A tryptophan flanked by two glutamates marked one side of the binding site on this target, an SRPBCC family protein from Amycolatopsis. From the strand carrying it, the site extended over neighbouring loops and helices. The binder was an antibody Fv, with residues numbered sequentially along each chain. All structures and binding effects described here came from computational prediction, not from experiments.

Target sequence: MTVDVRTEIVIGLPRDQVAGYTIDPTHAPGWYANIESVEWETPAPLAVGSRVAFVARFLGRRLAYTYEIADLVPGERLVMRTAQGPFPMETTYTFADHGPTATRVTLRNRGEPKGFAAVSGPLLAAAMRRANTKDLATLKALLERNRPA

Starting Fv: VH: DVQLQESGPSLVKPSQTLSLTCSVTGDSVSSKRWSWIRKFPGNRLEYMGYVDPSGSTFYNPSLKSRISITRDTSKNQYYLDLNSVTTEDTATYYCANGQLDYWGQGTLVTVSA VL: DIVLTQSPATLSVTPGNSVSLSCRASQSIYNDLHWYQQKSHESPRLLIKFAAKSVSGIPSRFSGSGSGTDFTLSINSVETEDFGMYFCQQSYSDLYTFGGGTKLEIK

The two are predicted to dock like this:
């Protein structure tokens, strides 16, 4: 089955601050409900070709996968793709100005998930959209409550 | 499940090098970040540093001139060397993974003449 | 260095009562704050990660809250096995630091 889920949120902070926090994969377990751990497989800092190991749980299933950074434009875009894992997936973050003091964050997850045989493709996409929407709300709350002085 | 176990001497003389081994099972030393931590008498915990998948290291600046963390990927082990020890280095030493989810049992090392 | 200050240093409680332990950071660490329990002659045990995120296998009576600089570990209805040391730890920087600990003891 194929999924392509897009979600977005407006965060009331400048773009470079929002992007700088969000693209660091080691922060992911702090705002994604379903990501249990993140570990570097290549040295920091993040660059195209970097590899990062994730462990997540989704719909009761444990997923261990390695993402490779396919594209990185600081402050604007991050694209990650499966280098190793149970099925191919791609995650894209996009950051755009929303007025002078806020940022629109777009999160796109697309791929070909497998091993959810009891779940229809539309239902899987709906569950993913619901989870991503909640996770973006958590990110917004975290960043807005912890503004730099 | 990941398991870590420290081994090495329990007594080291001042000015010598403290050398410890961490044996890892259930995960790969070559593919993850691995840490050393120590706990002093009086319950103060100190992060000492890590070795990462590239073999690069991070060291607590307070220890940088004396500490070395290395690994042997064929044995799935990593090591702590702390040079020029004093009685102030007496502590229980722990190995742990990079996220500090899994800890070894700890080994008490006493530095005494 | 990011300093974590835990209070109180010692907390005496009768089993069945609830307690809260405090950890304060010297600068904002967002929610990169983790809680550990350490009993005598044991290694530290992770209880709560990222300020409030549950850990598999940890009793639900343990919960965490806070972000930025002020964090709380709550233990509802303390049981006799809960007595021991509690530490907070930050992972915001590569130089991880720990709080000085709170000793939870029987009243």
């Amino acid at each position: 089955m194929t999924v392509d889920v897009r979600t977005e949120i407006v965060i009331g902070l400048p773009r470079d601050q929002v992007a700088g926090y969000t693209i660091d994969p080691t922060h992911a377990p702090g705002w994604y409900a379903n990501i249990e751990s993140v570990e570097w497989e290549t040295p920091a800092p993040l660059a195209v070709g970097s590899r990062v190991a994730f462990v997540a749980r989704f719909l009761g299933r444990r997923l261990a996968y390695t993402y490779e950074i396919a594209d990185l434009v600081p402050g604007e875009r991050l694209v990650m793709r499966t280098a190793q894992g149970p099925f191919p997936m791609e995650t894209t973050y996009t950051f755009a100005d929303h007025g002078p003091t806020a940022t629109r964050v777009t999160l796109r997850n697309r791929g070909e998930p497998k091993g959810f045989a009891a779940v229809s493709g539309p239902l899987l996409a709906a569950a993913m959209r619901r989870a991503n929407t909640k996770d973006l709300a958590t990110l917004k709350a975290l960043l807005e409550r912890n503004r730099p002085a | 499940d990941v398991q870590l176990q420290e081994s090495g001497p329990s007594l080291v003389k001042p000015s010598q090098t403290l050398s410890l081994t961490c044996s890892v099972t259930g995960d790969s030393v070559s593919s993850k970040r691995w840490s050393w931590i120590r706990k002093f008498p009086g319950n103060r915990l100190e992060y000492m540093g890590y070795v990462d998948p590239s073999g690069s290291t991070f060291y607590n600046p307070s220890l940088k001139s004396r500490i070395s963390i290395t690994r042997d990927t064929s044995k799935n082990q990593y090591y702590l060397d702390l040079n020029s020890v004093t009685t102030e280095d007496t502590a229980t030493y722990y190995c742990a993974n990079g996220q500090l989810d899994y800890w070894g049992q700890g080994t008490l090392v006493t530095v005494s003449a | 260095d990011i300093v974590l200050t835990q209070s109180p240093a010692t907390l005496s409680v009768t089993p069945g009562n609830s307690v809260s332990l405090s950890c304060r950071a010297s600068q904002s660490i967002y929610n990169d704050l983790h809680w550990y329990q350490q009993k005598s002659h044991e290694s530290p045990r992770l209880l709560i990660k990222f300020a409030a995120k549950s850990v598999s296998g940890i009793p639900s009576r343990f919960s965490g809250s806070g972000s930025g600089t002020d964090f709380t570990l709550s233990i509802n209805s303390v049981e006799t096995e809960d007595f021991g040391m509690y530490f907070c730890q930050q992972s915001y920087s590569d130089l991880y630091t720990f709080g000085g600990g709170t000793k939870l003891e029987i009243k």

Each mutant was compared with the parent, the best design at that point.

## Heavy-chain P53N

What P53N did was greatly reduce predicted binding. In CDR-H2, the proline had rested against target E41, whereas the asparagine mutant could not be placed reliably on the target. Proline restricts the backbone and offers a small nonpolar surface, so a more flexible, polar residue may have cost both loop shape and packing. The parent was kept.

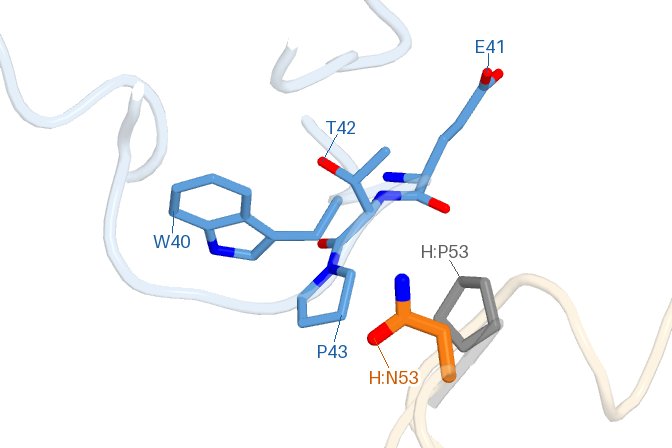
Heavy-chain P53N near target W40, E41, T42 and P43, with the old side chain gray, the new one orange and target residues blue. Only one of the repeated predictions is pictured each time, with dashes for its possible hydrogen bonds; the text counts only contacts that most of the models share.

## Heavy-chain N97Y

For the N97Y mutant, the interface was predicted to bind worse. This CDR-H3 asparagine had only grazed target E39, and tyrosine found no consistent contact. Nearby, heavy-chain Q99 lost its hydrogen bond to the backbone of target V38. The bulky ring may have disturbed the loop that presented Q99, and the substitution was dropped.

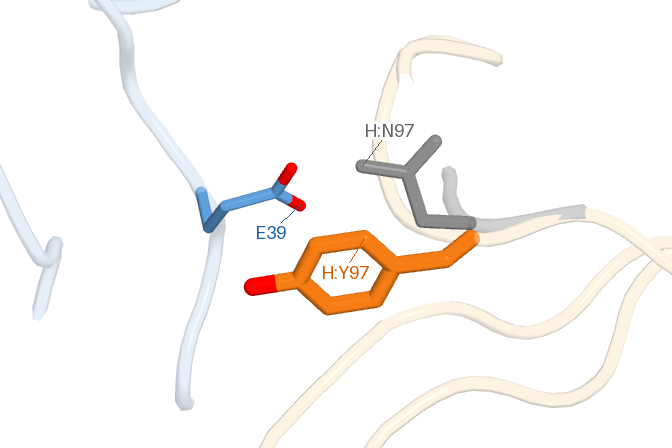
Heavy-chain N97Y beside target E39.

## Heavy-chain S54K + light-chain Y30Q

S54K + Y30Q was expected to weaken the complex severely. Heavy-chain S54 in CDR-H2 had touched target P43, while light-chain Y30 in CDR-L1 had packed against target Y21, L142, L143 and N146, a largely hydrophobic helical patch. The mutant had no dependable binding pose. Either a long, charged lysine beside the proline or a polar glutamine on that patch could have been responsible. Neither was carried forward.

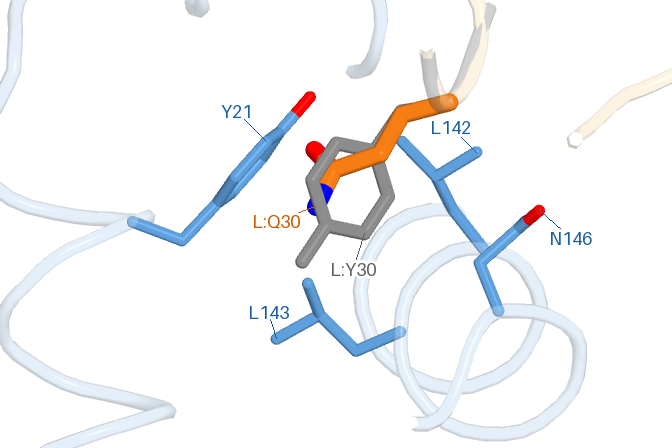
Light-chain Y30Q laid onto the parent's pose, with target Y21, L142, L143 and N146.

## Light-chain Y30D

The Y30D mutant showed sharply reduced binding in the prediction. Where tyrosine had covered the helical patch, aspartate left the Fv without a convincing pose. Burying a short, charged side chain against leucines means stripping away its water with little in return, which probably explained the loss. Y30 stayed.

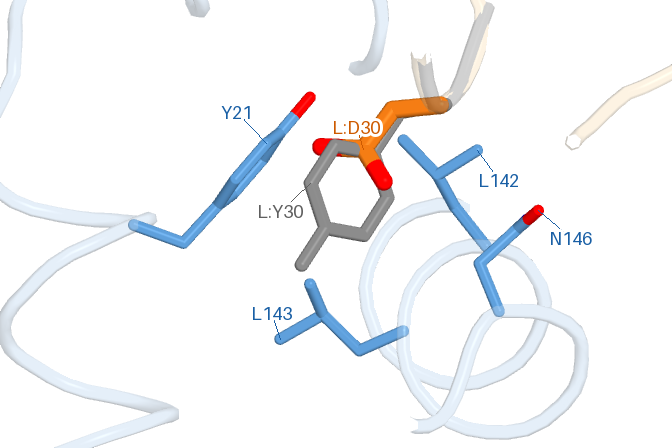
Light-chain Y30D laid onto the parent's pose, with target Y21, L142, L143 and N146.

## Heavy-chain S54G + light-chain S28T

With S54G + S28T, the Fv was predicted to bind more tightly. Light-chain T28 in CDR-L1 kept the hydrogen bond that serine had made to target N146. Heavy-chain G54 gave up serine's contact with target P43, but nearby heavy-chain D52 gained a hydrogen bond to the backbone of target A44.

Glycine may have let CDR-H2 settle differently, and threonine's methyl group may have steadied CDR-L1. Because the substitutions came together, neither could be given the credit. This mutant became the parent.

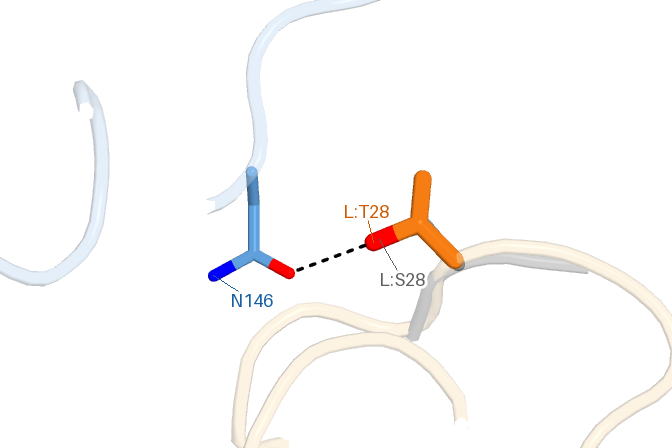
Light-chain S28T beside target N146.

## Light-chain F50E

What F50E did was cut predicted binding drastically. The CDR-L2 phenylalanine had lain against target P29 and G30, and with glutamate no reliable pose emerged. Proline and glycine offer a shallow surface that suits a flat ring but has no positive charge to pair with a carboxylate, a likely reason for the loss. The parent kept F50.

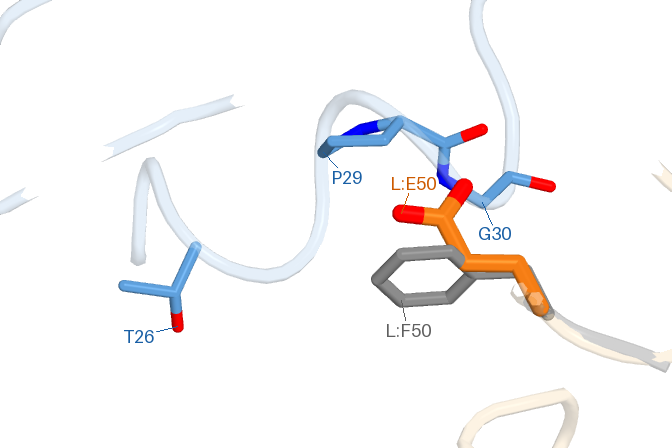
Light-chain F50E laid onto the parent's pose, with target T26, P29 and G30.

## Heavy-chain D52E

For the D52E mutant, the modelled interface bound better. Aspartate in CDR-H2 had packed against target P43 and hydrogen-bonded to the A44 backbone. Glutamate kept the packing, although the hydrogen bond was absent from this model. Its extra methylene might have fitted the proline better, but the contacts alone did not explain the gain. D52E was carried forward.

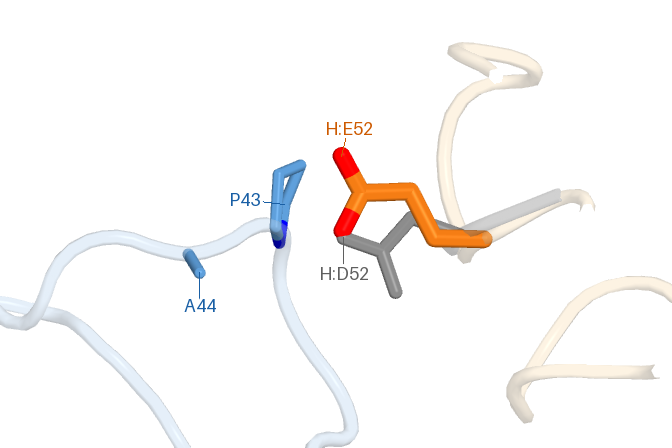
Heavy-chain D52E beside target P43 and A44.

## Light-chain Y30F

Y30F was expected to weaken the complex. Phenylalanine touched the same target residues as tyrosine, namely Y21, L142, L143 and N146, so no lost contact accounted for the decline. Even removing a single hydroxyl can alter how a ring sits or is solvated, though the cause here remained unclear. Tyrosine was retained.

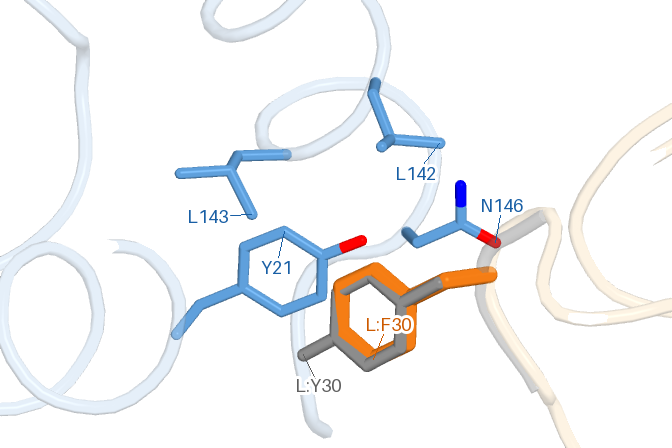
Light-chain Y30F against target Y21, L142, L143 and N146.

## Heavy-chain Q99N

The Q99N mutant showed improved predicted binding. In CDR-H3, glutamine had hydrogen-bonded to the backbone of target V38 and packed against E39. Asparagine preserved the bond and shed the packing. A shorter amide has less freedom to lose on binding, so it may have made the same bond at lower cost. This mutant became the parent.

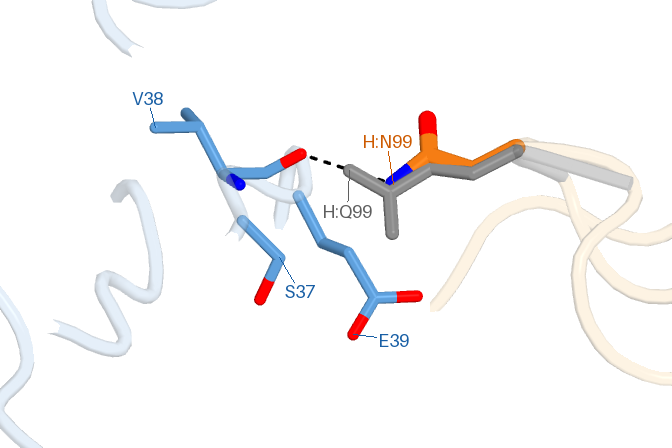
Heavy-chain Q99N beside target S37, V38 and E39.

## Heavy-chain S31A

With S31A, the Fv was predicted to bind about as well as the parent. Serine and alanine at this CDR-H1 position both only brushed target W40 and E41. Next door, heavy-chain K32 switched its salt bridge from target E41 to E39, plausibly an even trade. The substitution was not adopted.

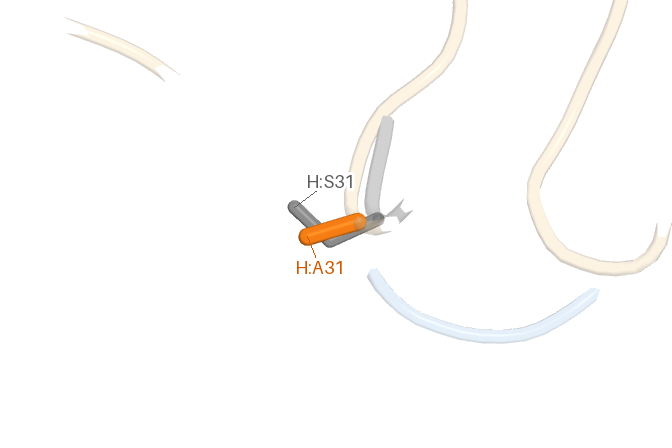
Heavy-chain S31A, with no target residue close enough to be drawn.

## Light-chain F50L

What F50L did was lower predicted binding steeply. Leucine still touched target P29 and G30, as phenylalanine had, but other contacts gave way. Light-chain N31 stopped packing against G30, light-chain K53 stopped packing against P29, and heavy-chain K32 lost its salt bridge to target E41. The flat ring may have seated the whole Fv in a way that a branched side chain could not. F50 remained.

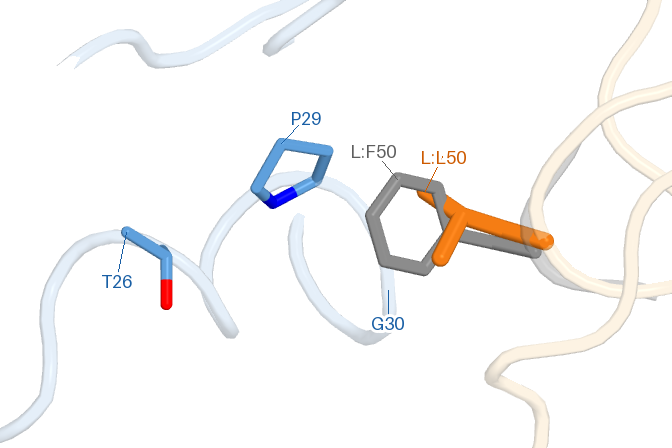
Light-chain F50L near target T26, P29 and G30.

## Light-chain F50I

For the F50I mutant, the computed interface bound worse, though the drop was smaller than with leucine. Isoleucine reached target P29 but lost phenylalanine's contact with G30. The contacts did not fully explain the ordering of the two aliphatic residues, but both results suggested that hydrophobicity alone was insufficient here. The parent was unchanged.

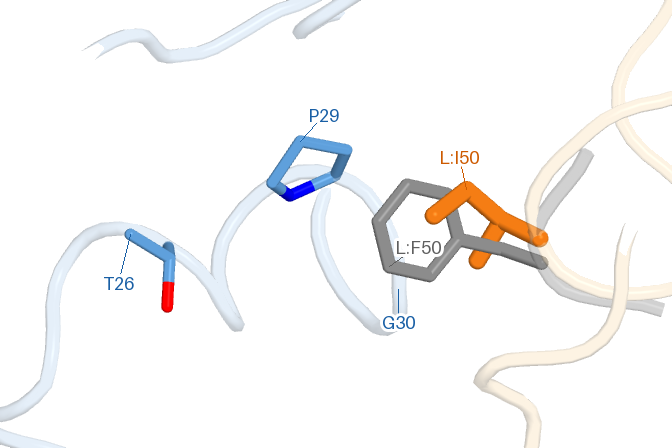
Light-chain F50I near target T26, P29 and G30.

## Heavy-chain S31N

S31N was expected to leave the complex about as stable as before. Like serine, asparagine made only glancing contact with target W40 and E41. Together with the alanine result, this suggested a peripheral position where modest changes in size or polarity mattered little. Serine stayed.

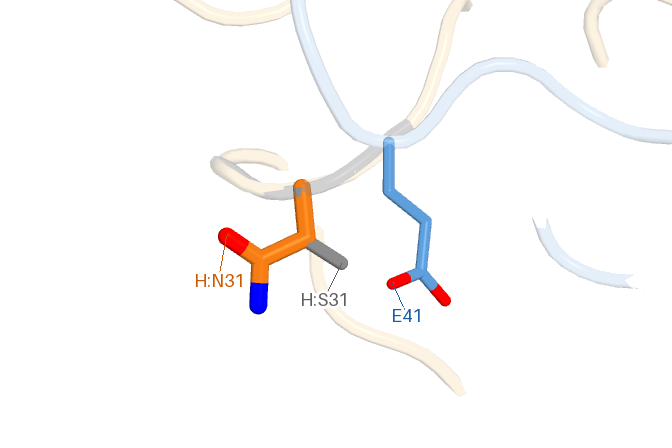
Heavy-chain S31N near target E41.

## Light-chain T28V

The T28V mutant showed essentially unchanged predicted binding. Valine has nearly threonine's shape but no hydroxyl, and it replaced the hydrogen bond to target N146 with packing against the same residue. The bond therefore seemed dispensable, perhaps because water competed for it. With no gain, T28 was kept.

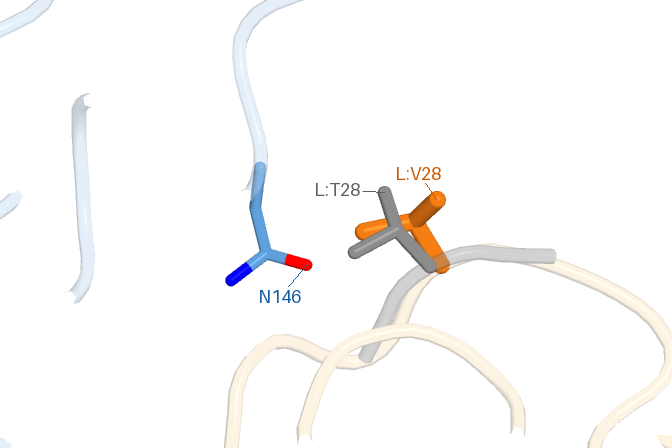
Light-chain T28V beside target N146.

## Light-chain Y30V

With Y30V, the Fv was predicted to bind much like the parent. Valine kept tyrosine's contacts with target Y21, L142 and N146 but no longer reached L143, and light-chain N31 lost its packing against target G30. Neither a ring nor a hydroxyl thus appeared essential on this patch. The contacts did not reveal why valine was tolerated when phenylalanine was not. The parent kept Y30.

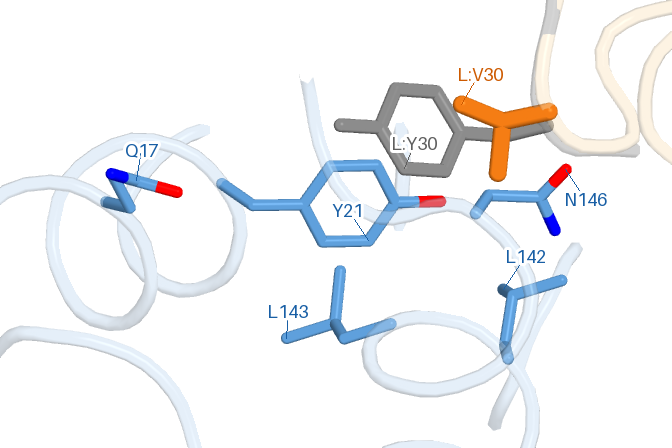
Light-chain Y30V near target Q17, Y21, L142, L143 and N146.

## The best design and what the target favored

The best design combined heavy-chain D52E + S54G + Q99N with light-chain S28T. It was predicted to bind far better than the starting Fv, with a confidently modelled interface in which heavy-chain E52 did form the hydrogen bond to the target A44 backbone.

Final Fv: VH: DVQLQESGPSLVKPSQTLSLTCSVTGDSVSSKRWSWIRKFPGNRLEYMGYVEPGGSTFYNPSLKSRISITRDTSKNQYYLDLNSVTTEDTATYYCANGNLDYWGQGTLVTVSA VL: DIVLTQSPATLSVTPGNSVSLSCRASQTIYNDLHWYQQKSHESPRLLIKFAAKSVSGIPSRFSGSGSGTDFTLSINSVETEDFGMYFCQQSYSDLYTFGGGTKLEIK

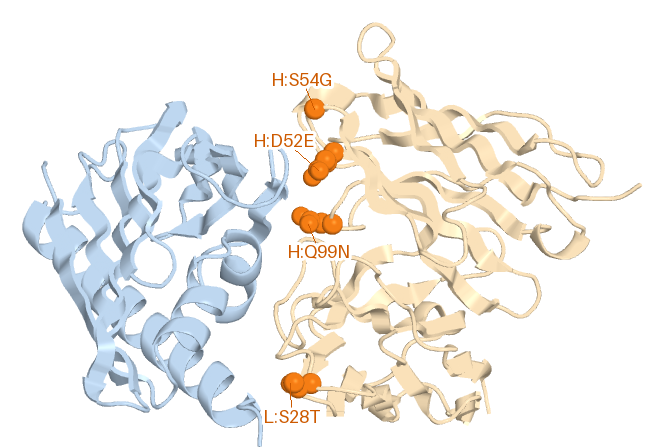
The whole final complex, with the target pale blue, the binder pale orange and side chains that differ from the start as orange spheres.

On the light chain, the predictions favored a flat aromatic ring at position 50 over target P29 and G30, and tyrosine or valine at position 30 against Y21 and L142. Threonine and valine served equally at position 28. Around these, light-chain N31, K49 and K53 hydrogen-bonded to the target backbone between P29 and E36, and the light-chain G68 backbone bonded to N146, although these residues were never varied.

On the heavy chain, the predictions favored a short amide at position 99 for the target V38 backbone, and glutamate at 52 with proline at 53 along target E41 to A44. Glycine at 54 was supported only as part of a pair. Heavy-chain K32 supplied a positive charge beside target E39 and E41, while position 31 was tolerant.

The predictions argued against acidic residues at light-chain 30 or 50, phenylalanine at light-chain 30, branched aliphatic residues at light-chain 50, asparagine in place of heavy-chain P53, and a bulky ring at heavy-chain 97.